Scientist: The site on this SRPBCC domain-containing protein from Betaproteobacteria mixes an exposed strand edge with hydrophobic and charged side chains. How can a nanobody satisfy them together?

The target is: MTPTFVPETFERVMGCTAAELLAWLPRALPDAQLQTDGAGQRNVATWPQGRMELSWQPLPPRRMALLEVPQLAVRFTYTDLGDAERYRIQKRFDLQTHRGGG

The starting nanobody is: QVQLQESGGGLVQPGGSLRLSCAASGFTVRDHDMYWVRQAPEKGLEWVSTIEPGEGTTYYKDSVKGRFTVSRDNAKNTLYLQMNSLKPEDAAQYYCAAAIEEGYVTNLYRGQGTQVTVSS

In silico complex, binder last:
């Protein structure tokens, strides 16, 4: 479950590659204007009321039995979005990007 | 409350050594992936080292292999980074971080960091 309080800045580990994350953004952030940095290291999602920046760094893959699971450290930074807006955006993002059940 | 507090940074000469510490509370260090990451001025966050939960398999960024050693003291719930043969390019704010599964997300917690400065 997405935490009820979503801070303006926090970090996650996501089980994906950067390419997978970028591919998910349109469905995860469907109402936002998306702009990915030329270096492919961050994306800014913009709404009329504010914005969310995603920046990421690959981590070593996690080994689970016979599988290598990619790992990505992702930093979320919200600007000009209040508690309720951040929760609504983050909840959809988490539901559209998670790989396992909680 | 998850908390991480780094210490042990300072000023050293090239070739010198430092040992960083990260005191953790609110979770058990042995049970989580733990990381050292660093950030130099005007640069992005850079992964340095990982220690896995349980048996404690370790991984290192290529540029620090053989010079840095990550370890933990489970009795003190503390993570360490031994840094030997320090180079000017190692100068950065160093953070420890913990990956903690909370529902179907994995949050990454980090402390405020500790500064490592290497005189040129």
């Amino acid at each position: 479950m997405t935490p009820t309080f979503v801070p303006e800045t926090f970090e996650r580990v996501m089980g994906c590659t950067a390419a997978e994350l970028l591919a998910w953004l349109p469905r995860a952030l469907p109402d936002a204007q998306l702009q990915t940095d030329g270096a492919g290291q961050r994306n800014v999602a913009t709404w009329p009321q504010g914005r969310m920046e995603l920046s990421w760094q690959p981590l070593p893959p996690r080994r689970m039995a016979l599988l290598e699971v990619p790992q990505l450290a992702v930093r979320f930074t919200y600007t000009d979005l209040g508690d309720a807006e951040r929760y609504r955006i983050q909840k959809r993002f988490d539901l559209q990007t998670h790989r396992g059940g909680g | 409350q998850v908390q991480l507090q780094e210490s042990g940074g300072g000023l050293v000469q090239p070739g010198g050594s430092l040992r960083l510490s990260c005191a953790a509370s609110g979770f058990t260090v042995r049970d989580h992936d733990m990381y050292w990451v660093r950030q130099a001025p005007e640069k992005g966050l850079e992964w340095v080292s990982t220690i896995e939960p349980g048996e404690g398999t370790t991984y290192y960024k290529d540029s620090v292999k053989g010079r840095f050693t990550v370890s933990r003291d489970n009795a003190k719930n503390t993570l360490y980074l031994q840094m030997n043969s320090l180079k000017p390019e190692d100068a950065a704010q160093y953070y420890c971080a913990a990956a903690i599964e909370e529902g179907y997300v994995t949050n990454l917690y980090r402390g405020q960091g500790t500064q490592v400065t290497v005189s040129s």

Colleague: Every structure and binding effect here is inferred by computation, not observed. Numbering is sequential along each chain, with no antibody scheme. Initially, the binder's CDR3 pairs its backbone with target Glu11 and Val13, while binder Tyr35 and Trp47 rest on target Leu59. Each mutant is built from and compared with the best design so far, the template.

Scientist: Binder Tyr35 is in CDR1, and Leu108 in CDR3 lies along target Glu11, Arg12 and Val13. Is predicted binding worse or better with Y35Q+L108K?

Colleague: Far worse. No reliable pose emerges. Making two hydrophobic contacts polar may be costly, though neither edit can be blamed alone.

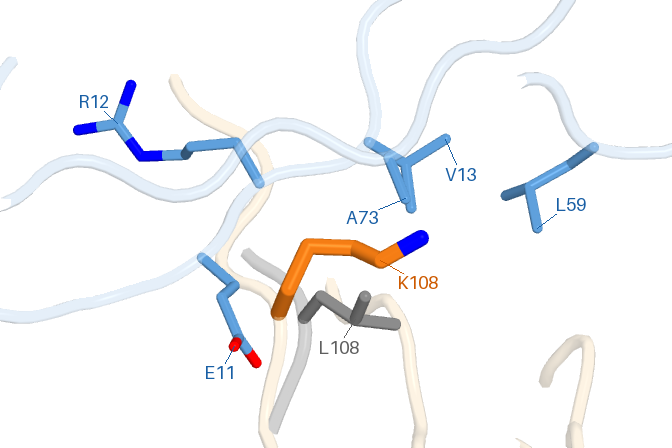
L108K is overlaid on the earlier pose near target Glu11, Arg12 and Val13, with the old side chain gray, the new one orange and target residues blue. These views use one predicted model apiece and draw its polar contacts as dashes; only those that persist from model to model count as bonds in the text.

Scientist: Binder Asp33 in CDR1 grazes target Arg62, and Asn107 in CDR3 hydrogen-bonds to target Arg12. Is modelled binding lower or higher after D33Y+N107Y?

Colleague: Higher, and both edits enter the template. Tyr33 lies against target Arg62, and Tyr107 against target Phe10 and Arg12. Aromatic rings offer broad surfaces to arginine and to other rings, which probably helps.

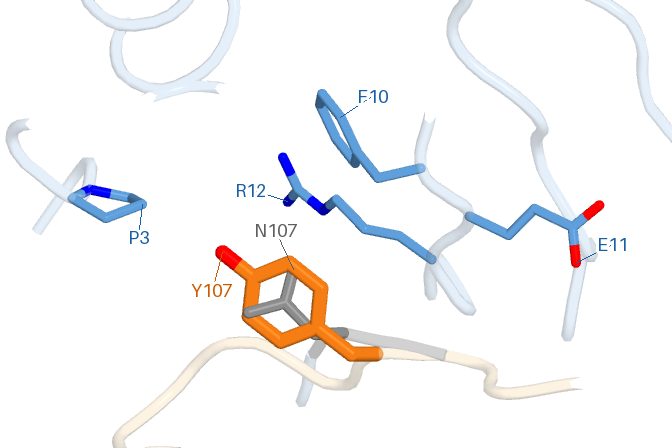
N107Y is shown with target Pro3, Phe10, Glu11 and Arg12.

Scientist: Binder Tyr33 now meets target Arg62. In CDR3, Tyr104 has no stable contact, while Thr106 packs against target Val13 and bonds to its backbone. Is Y33V+Y104W+T106S likely to hurt?

Colleague: Yes, it is predicted to hurt. Val33 still meets target Arg62 and Trp104 reaches target Gly102, but Ser106 keeps only the backbone bond. Smaller side chains at 33 and 106 may give up useful surface.

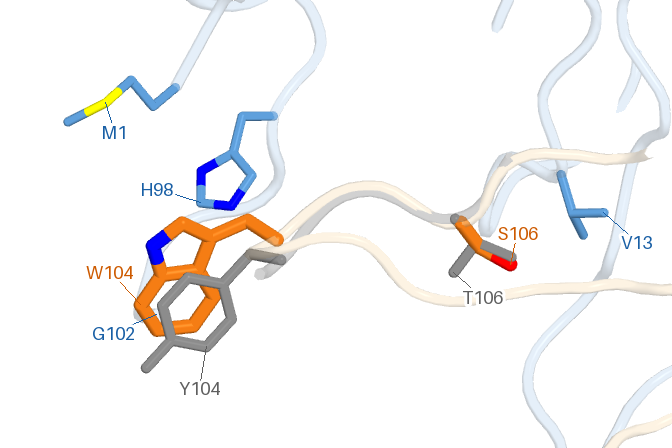
Y104W+T106S is shown with target Met1, Val13, His98 and Gly102.

Scientist: Would T106R, replacing that threonine on target Val13, be worth keeping?

Colleague: No, predicted binding declines sharply on this template, leaving no dependable pose. The new positive charge may be poorly tolerated near target Arg62 without a countercharge.

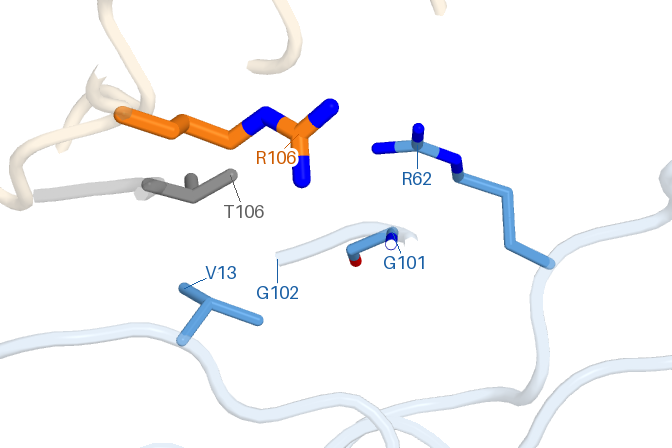
T106R is overlaid on the earlier pose near target Val13 and Arg62.

Scientist: Does Y104L, replacing the CDR3 tyrosine that lacks a steady partner, represent an improvement?

Colleague: No, computed binding is about the same, so the template stands. Leu104 only brushes target Met1 and His98, suggesting that this position contributes little.

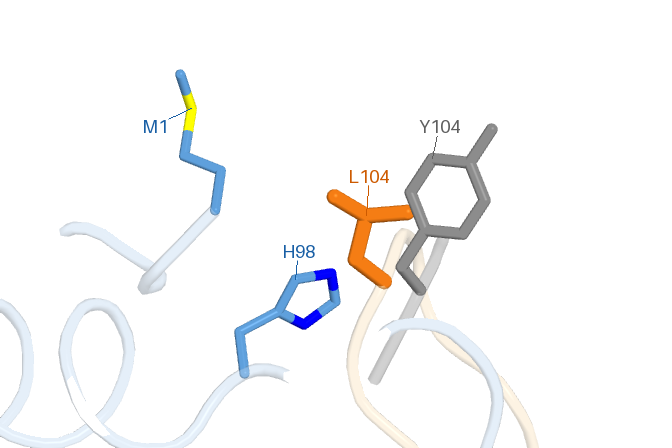
Y104L is shown with target Met1 and His98.

Scientist: Binder Val105 in CDR3 leans on target Arg12. Does the V105L mutant retain less affinity than the template?

Colleague: No, it is predicted to hold more, and the edit is carried forward. Leu105 also leans on target Arg12. Its longer side chain may cover the arginine's hydrocarbon stem better, though no new partner explains the gain.

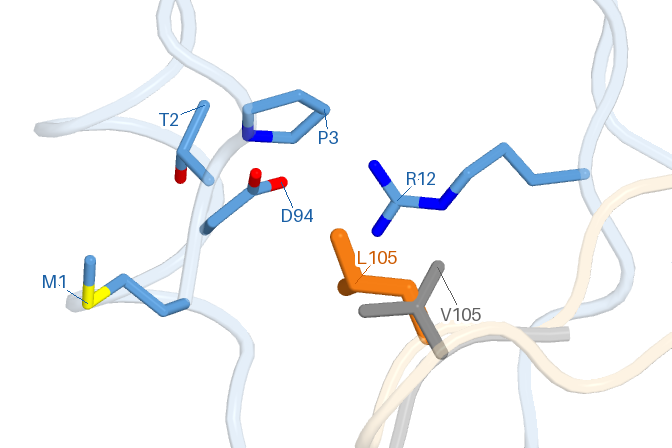
V105L is shown with target Met1, Pro3, Arg12 and Asp94.

Scientist: In CDR3, Ala99 skims target Val13 and Arg62, Tyr104 now rests on target Met1 and His98, and Thr106 holds target Val13. Is binding worse or better with A99E+Y104L+T106R?

Colleague: Better in the prediction, and all three join the template. Glu99 packs against target Val13 and forms a salt bridge with target Arg62, which also gains a hydrogen bond from binder Tyr35. Leu104 touches target Met1. Arg106 keeps both Val13 interactions and hydrogen-bonds to target Gln71, despite lying near Arg62. Since T106R alone fares badly on an earlier template, Glu99 plausibly offsets the repulsion.

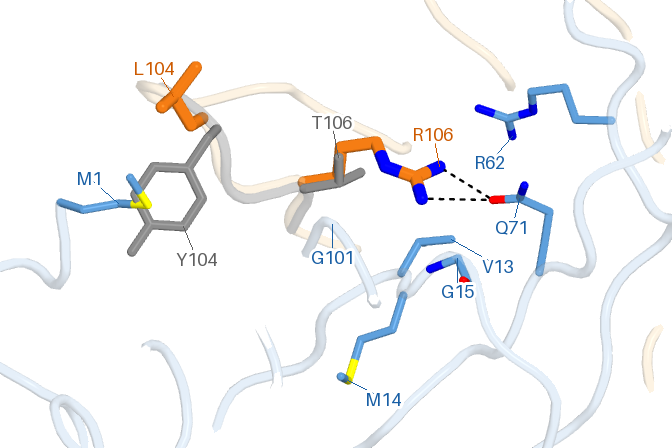
Y104L+T106R is shown with target Met1, Val13, Arg62 and Gln71.

Scientist: With binder Glu99 paired to target Arg62 and binder Arg106 to target Gln71, is binding lower or higher after E99R+R106S?

Colleague: Much lower, as modelled. Arg99 bonds to the backbone of target Gly102 but presses a like charge against target Arg62. Ser106 holds target Val13 without reaching Gln71, and binder Tyr35 loses its hydrogen bond. The charge reversal is a likely contributor.

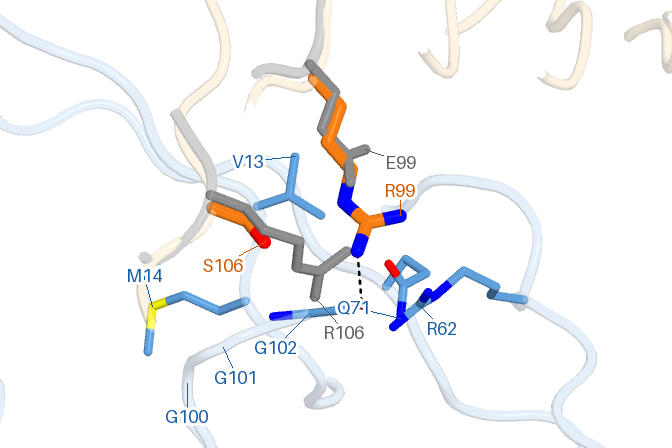
E99R+R106S is shown with target Val13, Arg62, Gln71 and Gly102.

Scientist: Y33D+E99A+R106T restores the starting residues at three binder positions around target Arg62. Is it likely to hurt?

Colleague: Yes, weaker binding is expected. Asp33 finds no lasting contact, Ala99 merely grazes target Val13, and Thr106 keeps its Val13 interactions. Losing the ring contact, the salt bridge and the hydrogen bonds to target Arg62 and Gln71 probably accounts for it.

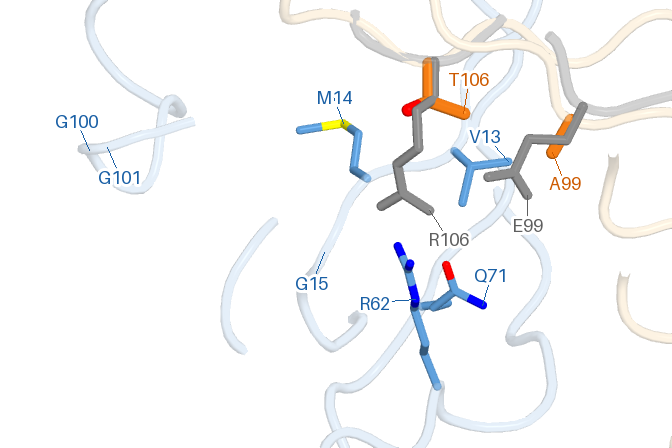
E99A+R106T is shown with target Val13, Arg62 and Gln71.

Scientist: Binder Thr50 in CDR2 just reaches target Pro60, and binder Glu99 bridges to target Arg62. Would T50V+E99K be worth keeping?

Colleague: No, computed binding falls steeply, and the binder cannot be placed with confidence. Lysine would turn attraction to Arg62 into repulsion, although the effect of T50V is not separated.

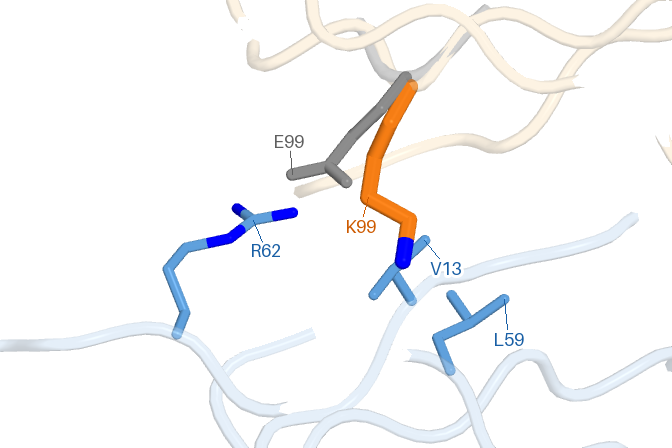
E99K is overlaid on the earlier pose near target Val13, Leu59 and Arg62.

Scientist: Binder Tyr33 and Glu99 both engage target Arg62. Is Y33E+E99I an improvement?

Colleague: No, a large predicted regression. Ile99 still meets target Val13, but Glu33 has no steady partner. Binder Arg106 now presses on target Arg62, binder Tyr35 loses its hydrogen bond, and both Tyr35 and Trp47 leave target Leu59. An acid at 33 apparently cannot replace the one at 99.

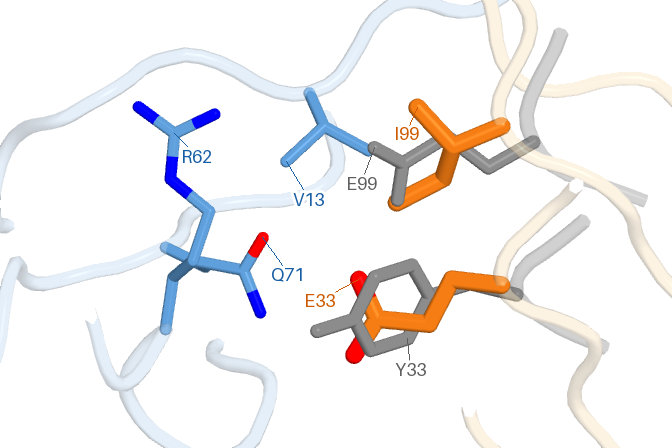
Y33E+E99I is shown with target Val13, Arg62 and Gln71.

Scientist: Binder Tyr107 covers target Phe10 and Arg12, now hydrogen-bonding to the latter, and binder Leu108 covers target Glu11 and Val13. Does Y107F+L108G retain less affinity than the template?

Colleague: Yes, far less by prediction, with no trustworthy pose. The hydroxyl and the leucine side chain vanish together, and glycine may also loosen the backbone that pairs with target Glu11.

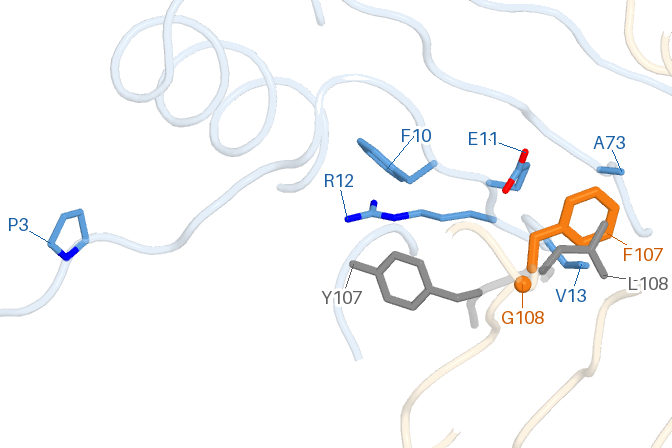
Y107F+L108G is shown with target Phe10, Glu11, Arg12 and Val13.

Scientist: Binder Tyr33 contacts target Arg62, while binder Arg106 and Tyr107 line the target strand. Is binding worse or better with Y33E+R106G+Y107P?

Colleague: Far worse in the model, and no clear pose remains. Flexible glycine beside constrained proline could disrupt strand pairing, on top of the loss of two rings.

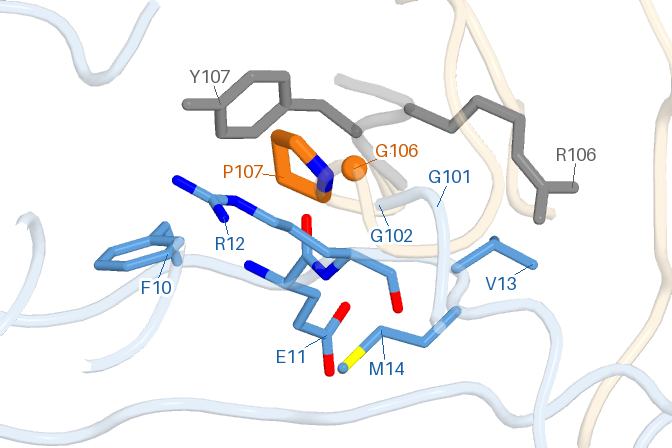
R106G+Y107P is overlaid on the earlier pose near target Phe10, Arg12 and Val13.

Scientist: Y33D+R106Y replaces the ring on target Arg62 and the arginine on target Val13 and Gln71. Is binding lower or higher?

Colleague: Predicted binding is much lower, with the placement uncertain. Aspartate lacks the ring's surface, and tyrosine may fit poorly where a flexible arginine sits, but their effects are entangled.

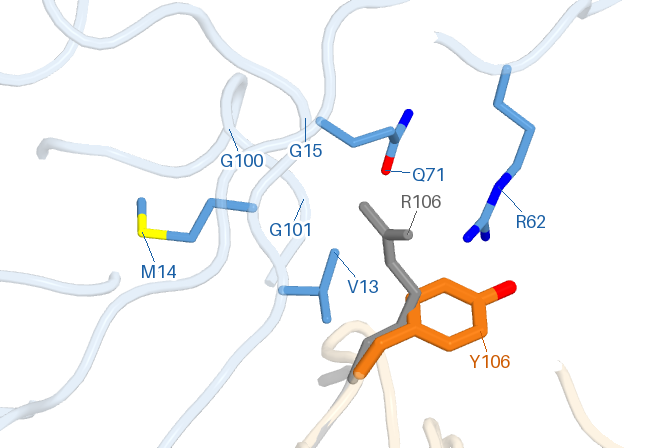
R106Y is overlaid on the earlier pose near target Val13, Arg62 and Gln71.

Scientist: Is T50S, at the binder's glancing contact with target Pro60, likely to hurt?

Colleague: No, the interaction is expected to stay about the same, and the template keeps threonine. Ser50 still skims Pro60, so the methyl seems dispensable. Framework Glu46 and Trp47 gain backbone hydrogen bonds to target Gln57 without evident benefit.

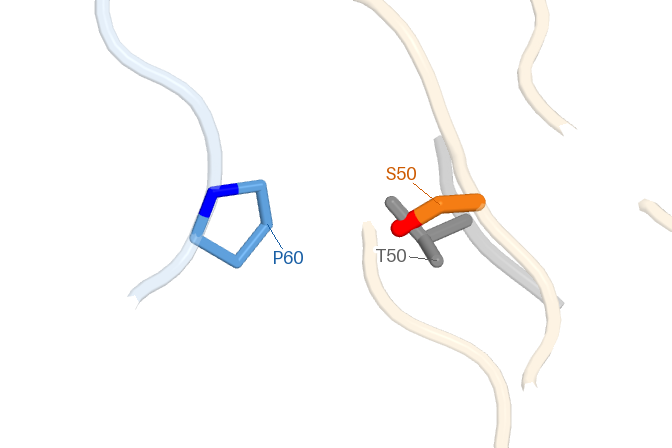
T50S is shown with target Pro60.

Scientist: Would Y107I, replacing the ring on target Phe10 and Arg12, be worth keeping?

Colleague: No, modelled binding declines. Ile107 still touches target Arg12 but loses the hydrogen bond and the Phe10 contact. Hydrophobicity alone seems insufficient here.

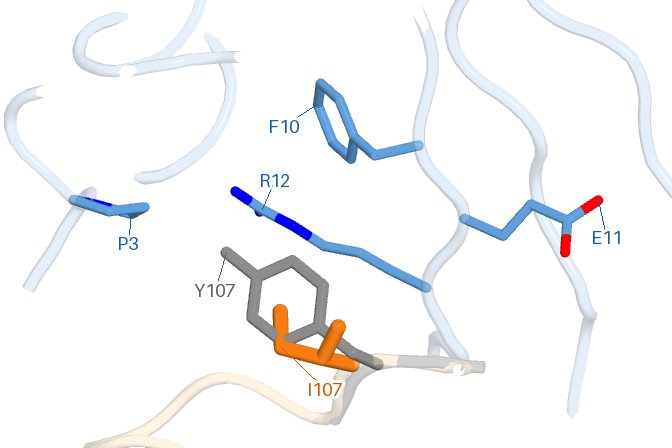
Y107I is shown with target Pro3, Phe10, Glu11 and Arg12.

Scientist: Binder Leu105 now touches target Met1, Arg12 and Gly102. Does E99I+L105T+Y107Q, which also replaces the acid at target Arg62 and the ring at target Phe10, improve binding?

Colleague: No, the prediction is a severe regression. The binder adopts a different pose, with Ile99 on target Ala32 and Gln33, Gln107 brushing that Gln33, and Thr105 without a stable partner. Changing three contacts together may leave too little to hold the original site.

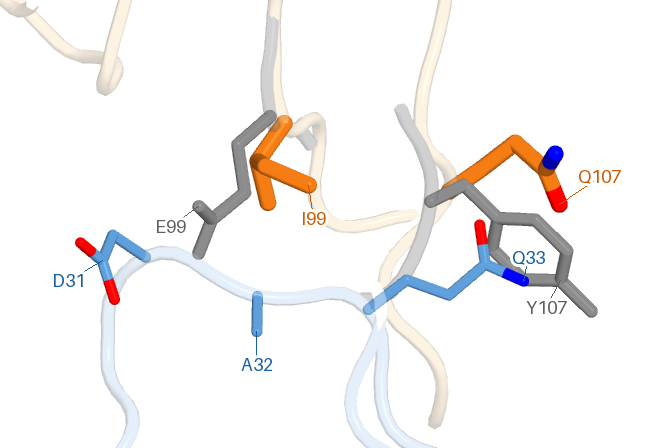
E99I+Y107Q is shown near target Asp31, Ala32 and Gln33, with the old binder overlaid on the new pose.

Scientist: Y33F removes only the hydroxyl from the ring on target Arg62. Does this mutant retain less affinity?

Colleague: Yes, its computed affinity is far lower. The pose shifts, putting Phe33 against target Leu95 and His98. The hydroxyl seems to matter, but Tyr33 shows no hydrogen bond to the target, so the contacts do not explain so large a loss.

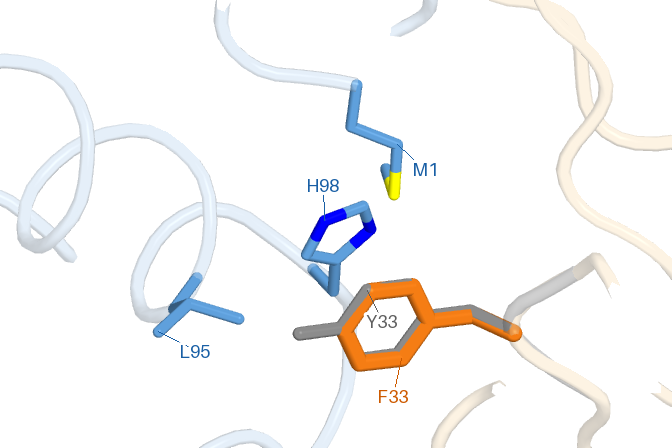
Y33F is shown near target Met1, Leu95 and His98, with the old binder overlaid on the new pose.

Scientist: Binder Tyr35 and Glu99 both bond to target Arg62, and rest on target Leu59 and Val13 respectively. Is binding worse or better with Y35R+E99D?

Colleague: It is predicted to be far worse. Arg35 still meets target Leu59 and binder Tyr59 gains target Pro60, but Asp99 scarcely reaches target Val13, and both bonds to Arg62 disappear. Aspartate may be too short, and arginine adds positive charge to an already positive region.

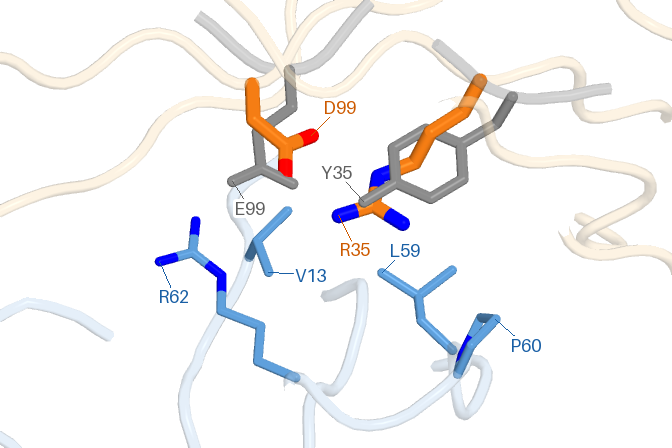
Y35R+E99D is shown with target Val13, Leu59, Pro60 and Arg62.

Scientist: Which design is best overall?

Colleague: The template carrying D33Y+A99E+Y104L+V105L+T106R+N107Y. It is predicted to bind far better than the start, with a confidently modelled interface.

Its sequence is: QVQLQESGGGLVQPGGSLRLSCAASGFTVRDHYMYWVRQAPEKGLEWVSTIEPGEGTTYYKDSVKGRFTVSRDNAKNTLYLQMNSLKPEDAAQYYCAAEIEEGLLRYLYRGQGTQVTVSS

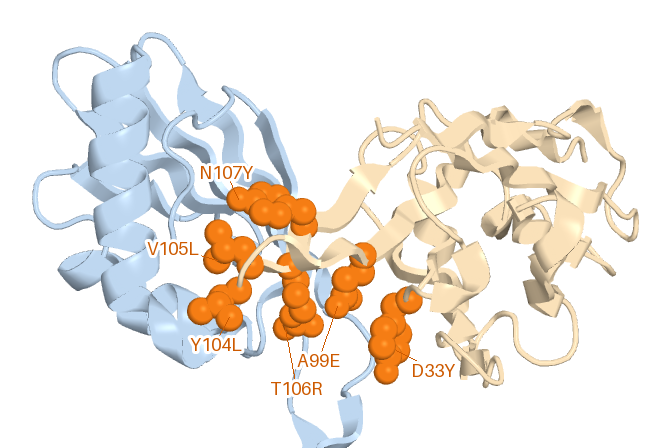
The whole final complex is shown with the target pale blue, the binder pale orange and side chains that differ from the start as orange spheres.

Scientist: What does this target want from a binder?

Colleague: The predictions favor a CDR3 whose backbone pairs with target Val13 and Glu11 through positions 106 and 108. Along it, they favor leucine at 105 against target Arg12, tyrosine at 107 across target Phe10 and Arg12, and a retained leucine at 108. Around target Arg62, they favor tyrosines at 33 and 35 and glutamate at 99. Arginine at 106 reaches target Gln71, but appears acceptable only alongside that glutamate.

Framework Trp47 on target Leu59 and Pro60, and framework Arg110 paired with target Glu11, complete the interface, though neither is edited. Binder positions 50 and 104 tolerate serine and leucine respectively. The predictions disfavor phenylalanine at 33 and isoleucine at 107. On the less certain evidence of combined edits, they also argue against an acid at 33, a positive charge or shorter acid at 99, and glycine or proline in the pairing stretch.